# Reading a minibinder's interface with ribosomal protein bL21

The starting design is a 63-residue minibinder whose two helices, joined by a loop, lie across the β-strands of its target, the bacterial large ribosomal subunit protein bL21.

Target sequence: MFAVIKTGGKQYSVTAGDTITVMALEGAAGDKITFDEVLFVGAEGSAKIGAPLVAGASVTGEIAEQARSPKTLSFKKRRRQNSKRKRGHRQDLTIVRITGIEAGA

Starting binder sequence: SEEEAEEEIRMIRRILARIFELIMELIEELREGEDVDPEQTRRTIIRLIRFAIRLIRRMLRRQ

Backbone model:
Amino acid sequence: MFAVIKTGGKQYSVTAGDTITVMALEGAAGDKITFDEVLFVGAEGSAKIGAPLVAGASVTGEIAEQARSPKTLSFKKRRRQNSKRKRGHRQDLTIVRITGIEAGA
Amino acid sequence: SEEEAEEEIRMIRRILARIFELIMELIEELREGEDVDPEQTRRTIIRLIRFAIRLIRRMLRRQ
Repeated sequence: MFAVIKTGGKQYSVTAGDTITVMALEGAAGDKITFDEVLFVGAEGSAKIGAPLVAGASVTGEIAEQARSPKTLSFKKRRRQNSKRKRGHRQDLTIVRITGIEAGA
Repeated sequence: SEEEAEEEIRMIRRILARIFELIMELIEELREGEDVDPEQTRRTIIRLIRFAIRLIRRMLRRQ
């Protein structure tokens, strides 16, 4: 069984026992979380489709780590000290271990 | 039983339409380059494609 969830404007596929990386969520490592925006649930021989969300469906997980995306490496450009400050878009990320999927009603 | 088969085929067609919508959204996420984990997104696309193929095979058997 897998589900497709939407969080932070992005879609992720999950199964129980997976570890996924998502856009930052509030919480600390060890916190239990629930994703309630479920777009699709696929199972052996069946599926539930959302319009846009699957009613009653949810995905449970546990925050494993709060992390930050790596900064873009500047290996190609060695500029003189004329510093043009490049704003790196580092994003805070959350690593989540998926514990269960409820397919809904 | 013919009625049940026709209803199942209609259901499968709706599920396939939804799957393809999700695949197209995921492909667009990869193209935008803001994906937090592109390998994860590619695995999701493959999973959806494999699920769709199973449904297509099932639909063809019901005919």

Both binder helices put nonpolar side chains around target Phe40, while polar groups nearer the loop meet target Lys10, Gln11 and Ser13. All structures and outcomes here come from computation, not experiment. Each variant makes one swap in the incumbent, the best binder so far, and is judged against it.

## 1. Ile15→Leu

Binder Ile15 rests against target Phe40, Ala47 and Ile49. Is leucine likely to hurt the interaction?

Yes, it is predicted to. Leucine keeps Ala47 and Ile49 but loses Phe40, suggesting that isoleucine's branching fits this surface better.

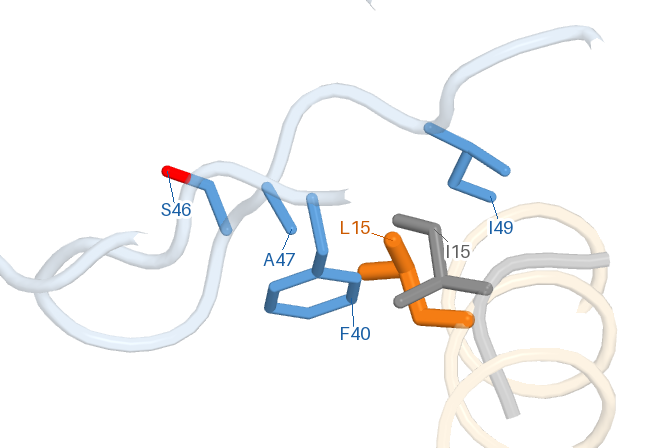
Ile15→Leu, with the old side chain gray, the new one orange, and target Phe40, Ala47 and Ile49 blue. Here and below, any dashes link polar atoms that lie close in one sampled model; the text follows the consensus of the predictions, so the two can differ.

## 2. Leu22→Phe

Binder Leu22 lies on target Leu39 and Phe40. Does phenylalanine weaken or strengthen the predicted association?

It weakens it. The ring keeps those neighbors and adds target Val4, but hydrogen bonds elsewhere to target Pro52, Gln11 and Ser13 disappear. Its bulk may nudge the binder out of position.

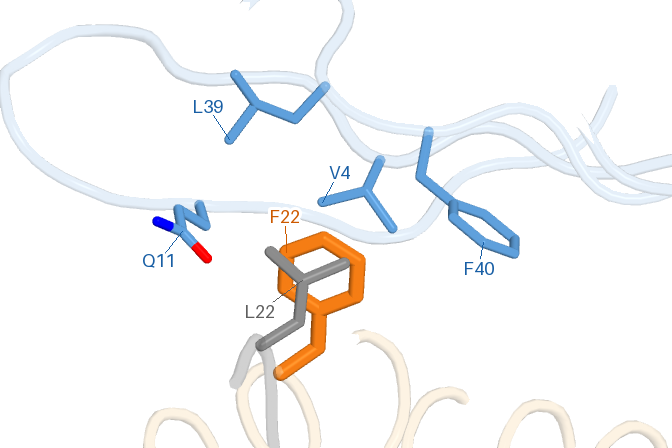
Leu22→Phe beside target Val4, Gln11, Leu39 and Phe40.

## 3. Phe51→Tyr

Binder Phe51 sits among target Phe2, Phe40, Gly42 and Ala47. Would you rate tyrosine positive, negative or null for predicted affinity?

Null, most likely. Tyrosine preserves the packing and hydrogen-bonds to the backbone of target Ala43 and Ser46, perhaps only repaying the cost of taking its hydroxyl out of water. Phenylalanine stays.

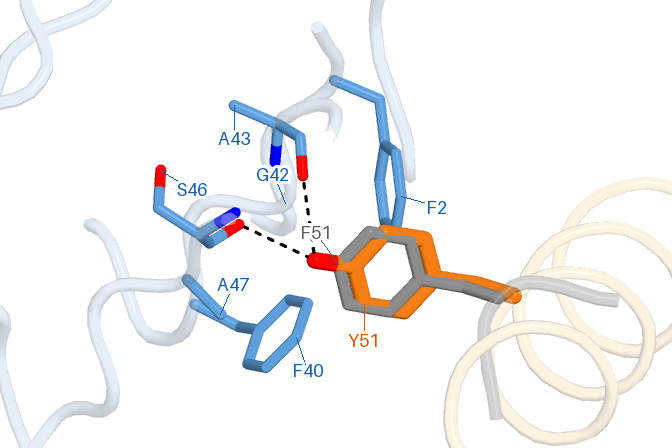
Phe51→Tyr among target Phe2, Phe40, Gly42, Ala43, Ser46 and Ala47.

## 4. Arg18→Tyr

Binder Arg18 leans on target Ile49 and hydrogen-bonds to the Pro52 backbone. Should we expect tyrosine to hurt?

No, predicted binding stays about the same, and arginine is retained. Tyrosine covers target Leu39, Phe40, Ile49 and Gly50 and bonds to the backbone of Leu39 and Gly50, plausibly making up for the lost Pro52 bond.

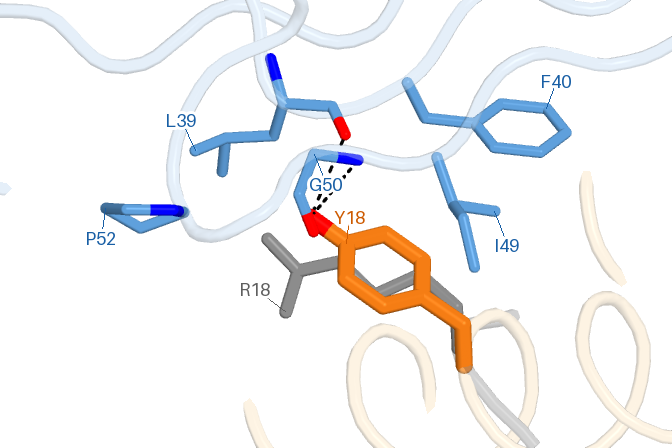
Arg18→Tyr with target Leu39, Phe40, Ile49, Gly50 and Pro52.

## 5. Leu22→Arg

Arginine replaces the binder leucine that touches target Leu39 and Phe40. Is the modelled association weaker or stronger?

Far weaker. No reliable binding arrangement emerges, probably because burying a charge against these nonpolar residues is costly.

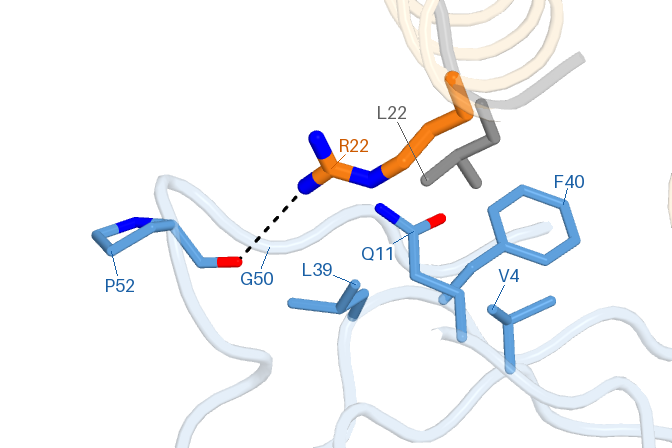
Leu22→Arg near target Val4, Gln11, Leu39 and Phe40.

## 6. Ile19→His

Binder Ile19 presses against target Phe40. Is histidine positive, negative or null for affinity?

Strongly negative, by prediction, and the binder's placement becomes uncertain. A polar ring seems a poor substitute for a compact hydrocarbon here.

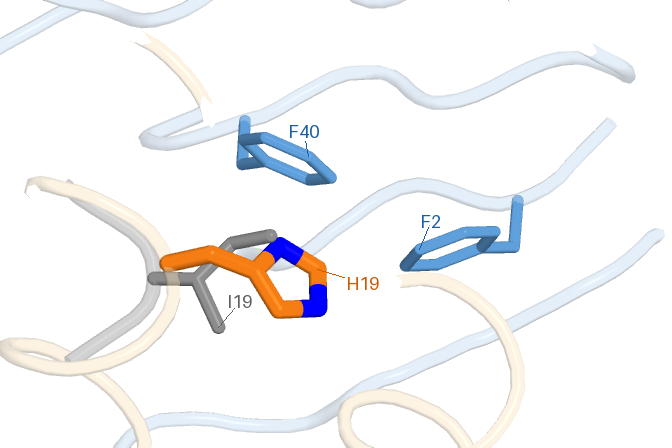
Ile19→His beside target Phe2 and Phe40.

## 7. Glu29→Lys

Binder Glu29 touches target Lys10 and hydrogen-bonds to the Gln11 backbone. Is lysine likely to do harm?

Yes, predicted binding suffers. Lysine only grazes target Gly9, Lys10 and Gln11. Its side chain cannot accept a hydrogen bond, and Lys10 probably repels it.

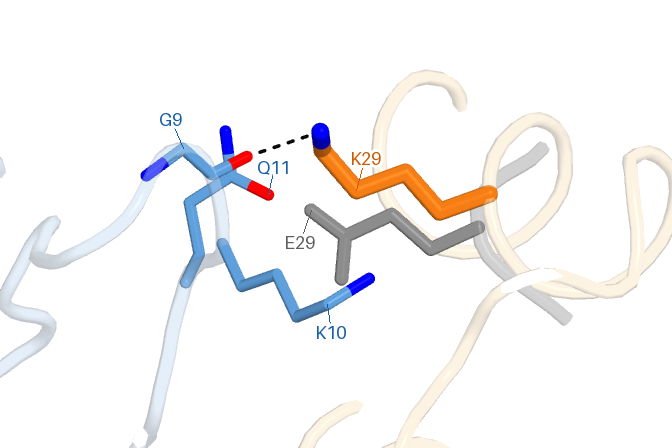
Glu29→Lys with target Gly9, Lys10 and Gln11.

## 8. Arg18→Leu

Binder Arg18 reaches target Ile49 and Pro52. Does leucine loosen or tighten the computed association?

It loosens it greatly, leaving no trustworthy model of the complex. Losing arginine's reach and hydrogen bonding may contribute, though the contacts cannot explain the size of the drop.

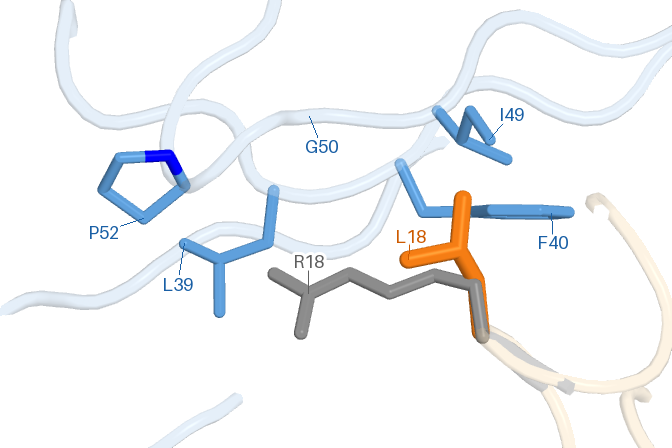
Arg18→Leu, laid onto the earlier design's pose, with target Leu39, Phe40, Ile49 and Pro52.

## 9. Ile15→Lys

Lysine takes the place of binder Ile15, which meets target Phe40, Ala47 and Ile49. Positive, negative or null for predicted affinity?

Negative, most likely. The binder cannot be placed with confidence, presumably because this oily patch offers the charge no partner.

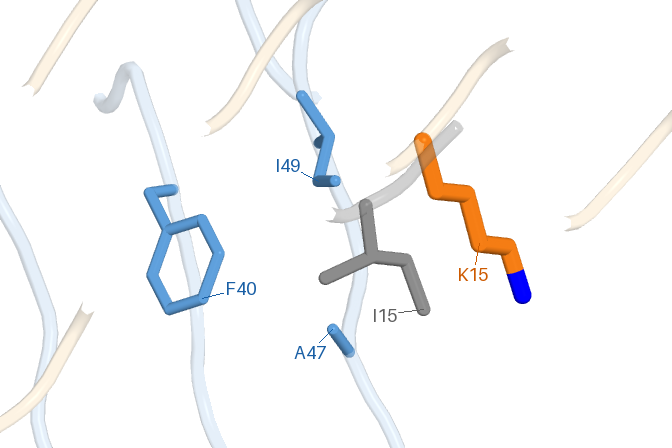
Ile15→Lys near target Phe40, Ala47 and Ile49.

## 10. Arg18→Val

Would it hurt to put valine in place of binder Arg18, with its contacts to target Ile49 and Pro52?

Yes, weaker binding is expected. Valine still touches Ile49 but cannot bond to Pro52, and binder Glu29 loses its hold on target Lys10 and Gln11. The missing bond may help seat the whole helix.

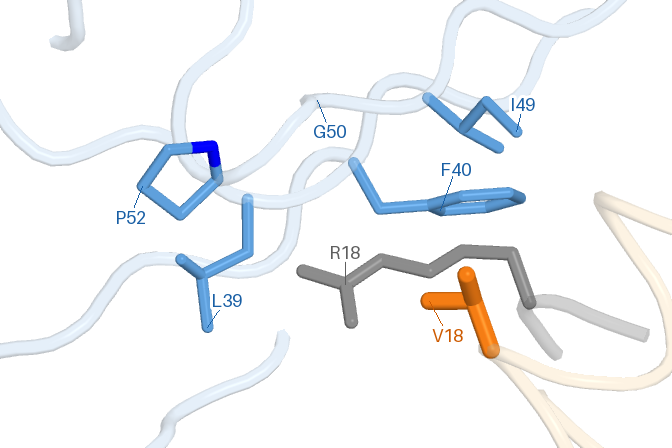
Arg18→Val beside target Leu39, Phe40, Ile49 and Pro52.

## 11. Arg18→Met

Methionine is long and flexible, like the binder arginine that spans target Ile49 and Pro52. Does this swap weaken or strengthen the predicted association?

It weakens it. Methionine meets target Phe40 and Ile49, while binder Leu22 slips off target Leu39 and Phe40. Of the replacements at position 18, only tyrosine keeps pace, which suggests that bonding to the target backbone matters.

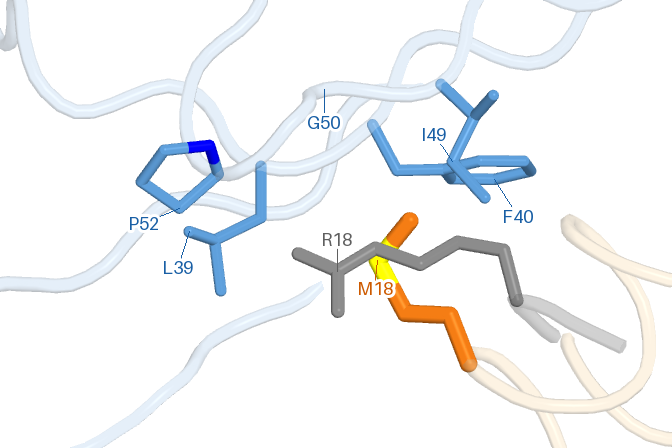
Arg18→Met with target Leu39, Phe40, Ile49 and Pro52.

## 12. Leu26→Ser

Binder Leu26 rests on target Gln11. How would you rate serine for predicted affinity?

Positive, most likely, and this variant becomes the incumbent. Serine hydrogen-bonds to Gln11, as does the backbone of binder Leu22, and binder Arg18 gains a bond to the target Leu39 backbone. A small polar group probably suits glutamine's amide and lets the helix settle closer.

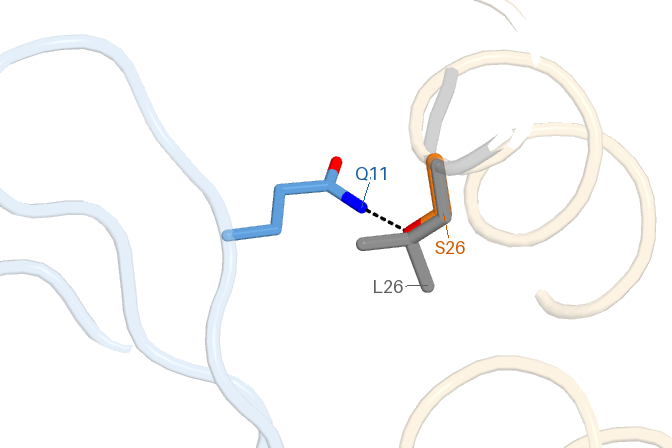
Leu26→Ser beside target Gln11.

## 13. Val36→Leu

In the incumbent's loop, Val36 touches target Thr21 and Leu93. Is leucine likely to hurt the interaction?

No, it is predicted to stay much the same. Leucine keeps Leu93 and trades Thr21 for target Val22 and Met23, apparently an even exchange. Valine remains.

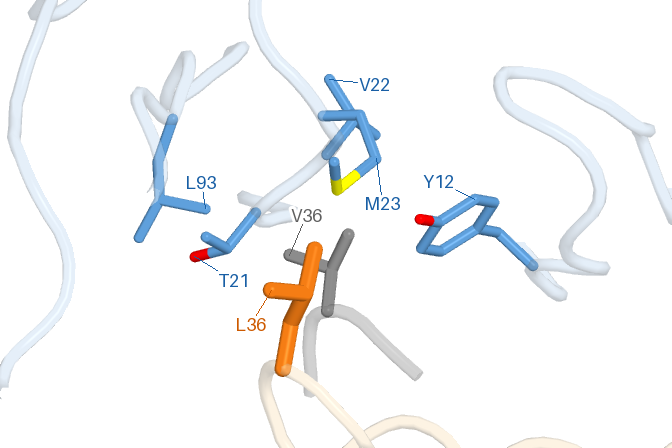
Val36→Leu among target Tyr12, Thr21, Val22, Met23 and Leu93.

## 14. Ile19→Trp

Binder Ile19 still lies against target Phe40. Does tryptophan strengthen or weaken the modelled association?

It weakens it. Despite new contacts elsewhere, the large ring only brushes Phe40. Together with histidine, this suggests a site that suits a branched aliphatic side chain better than a ring.

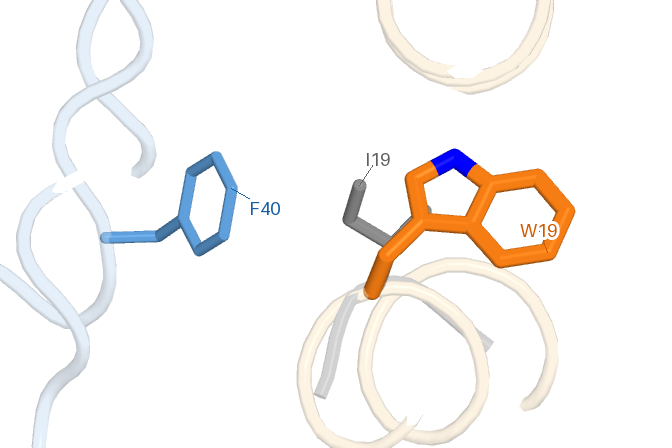
Ile19→Trp beside target Phe40.

## 15. Gln40→Asn

Binder Gln40 touches target Tyr12, Ile20 and Thr21 and bonds to the Thr21 backbone. Is the shorter asparagine positive, negative or null for affinity?

The prediction is positive, so the swap joins Ser26 in the incumbent. Asparagine keeps Tyr12 and bonds to the target Ser13 backbone. Binder Asp37 takes over the Thr21 bond, and binder Glu29 gains a salt bridge to target Lys10. The shorter amide may let this polar network rearrange.

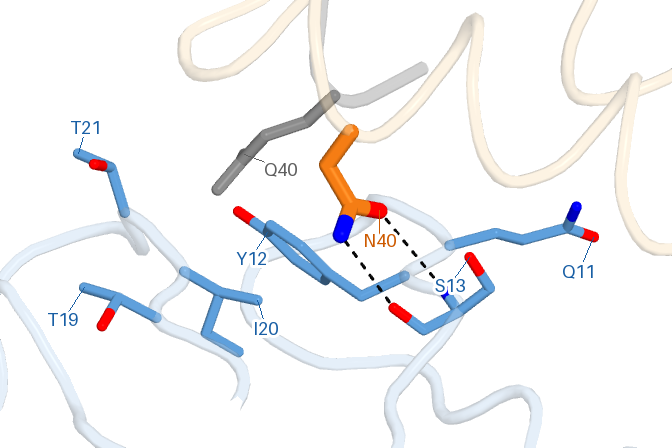
Gln40→Asn with target Tyr12, Ser13, Ile20 and Thr21.

## 16. Arg62→Leu

Binder Arg62, near the end of the second helix, has no lasting contact with the target. Will leucine hurt?

No, it is actually predicted to help, and it is carried forward. Leucine makes no stable contact either, so the interface does not explain the gain.

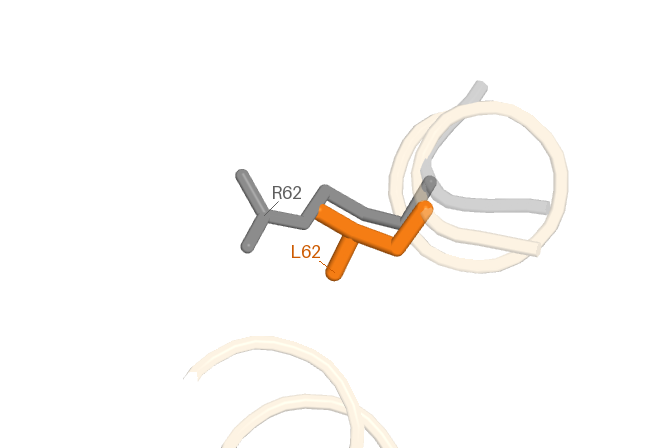
Arg62→Leu, with no target residue close enough to draw.

## 17. Arg50→Asn

Binder Arg50 also lacks a consistent partner on the target. Does asparagine weaken or strengthen the computed association?

Neither, and the incumbent stands. Asparagine likewise stays out of steady contact, consistent with a position that contributes little to the interface.

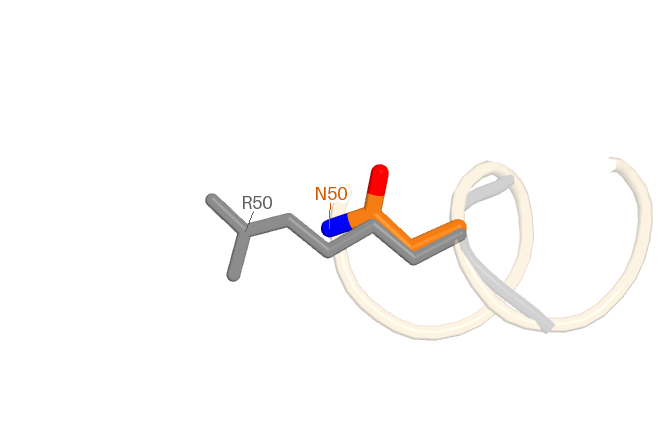
Arg50→Asn, with no target residue near enough to show.

## 18. Glu29→Lys

Binder Glu29 now forms a salt bridge with target Lys10 as well as its bond to the Gln11 backbone. How does lysine rate for predicted affinity in this setting?

Strongly negative, most likely. Lysine touches Lys10 but makes neither bond, and binder Asp35 and Thr41 also let go of Lys10. The reversal may cost more than before because more of the interface now depends on that target lysine.

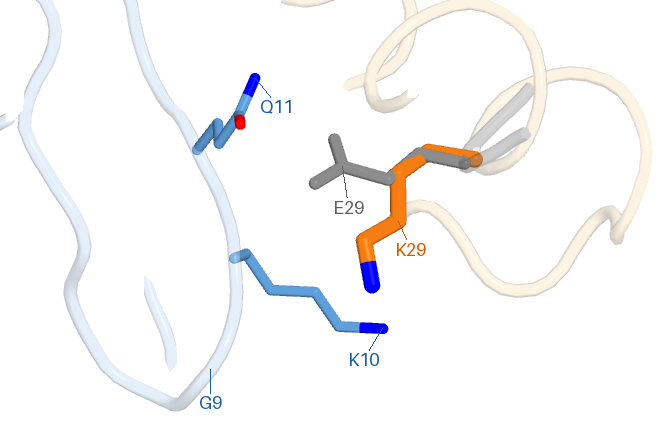
Glu29→Lys beside target Gly9, Lys10 and Gln11.

## 19. Leu22→Val

Binder Leu22 covers target Leu39 and Phe40, and its backbone bonds to target Gln11. Is valine likely to hurt?

Yes, predicted binding falls sharply. Valine merely skims target Val4 and Gln11, and binder Ser26 and Glu29 lose their bonds to Gln11. It is probably too short to fill leucine's place.

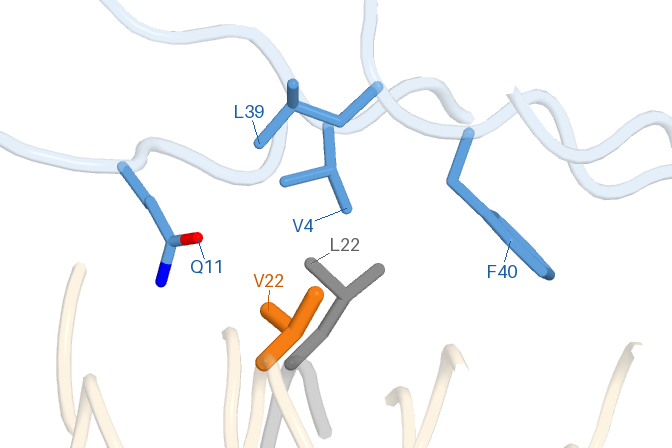
Leu22→Val with target Val4, Gln11, Leu39 and Phe40.

## What this target wants from a binder

The best design combines Leu26→Ser, Gln40→Asn and Arg62→Leu. Its modelled interface is confident, and it is predicted to bind far better than the start.

Final binder sequence: SEEEAEEEIRMIRRILARIFELIMESIEELREGEDVDPENTRRTIIRLIRFAIRLIRRMLRLQ

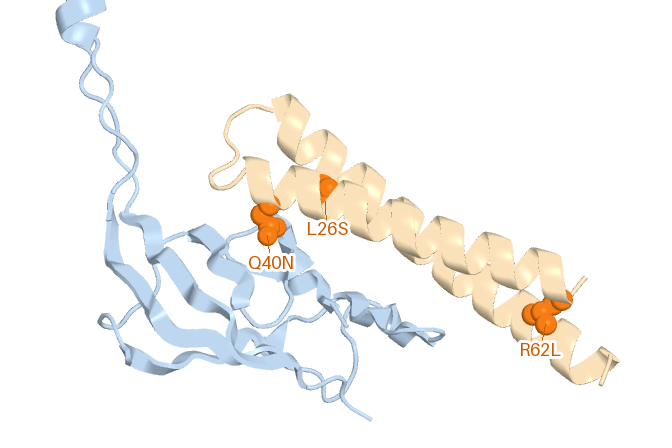
The final complex, with the target pale blue, the binder pale orange and the side chains that differ from the start as orange spheres.

The predictions favor a closely fitted nonpolar cluster around target Phe40, built from binder Ile15, Ile19, Leu22 and an aromatic ring at 51, either phenylalanine or tyrosine. At its edge, position 18 does best with a long side chain that can hydrogen-bond to the target backbone, such as arginine or tyrosine.

Along the target strand from Lys10 to Ser13, they favor polar binder residues: serine at 26 for Gln11, glutamate at 29 for Lys10, and asparagine at 40 for the Ser13 backbone. Positions 36 and 50 tolerate the swaps tried, while leucine at 62 is favored for reasons the contacts do not reveal.

They argue against positive charge at binder positions 15, 22 and 29, rings at 19, and purely nonpolar side chains at 18. Within the cluster, being hydrophobic is not enough, since even modest changes of shape at 15 or 22 lower predicted binding.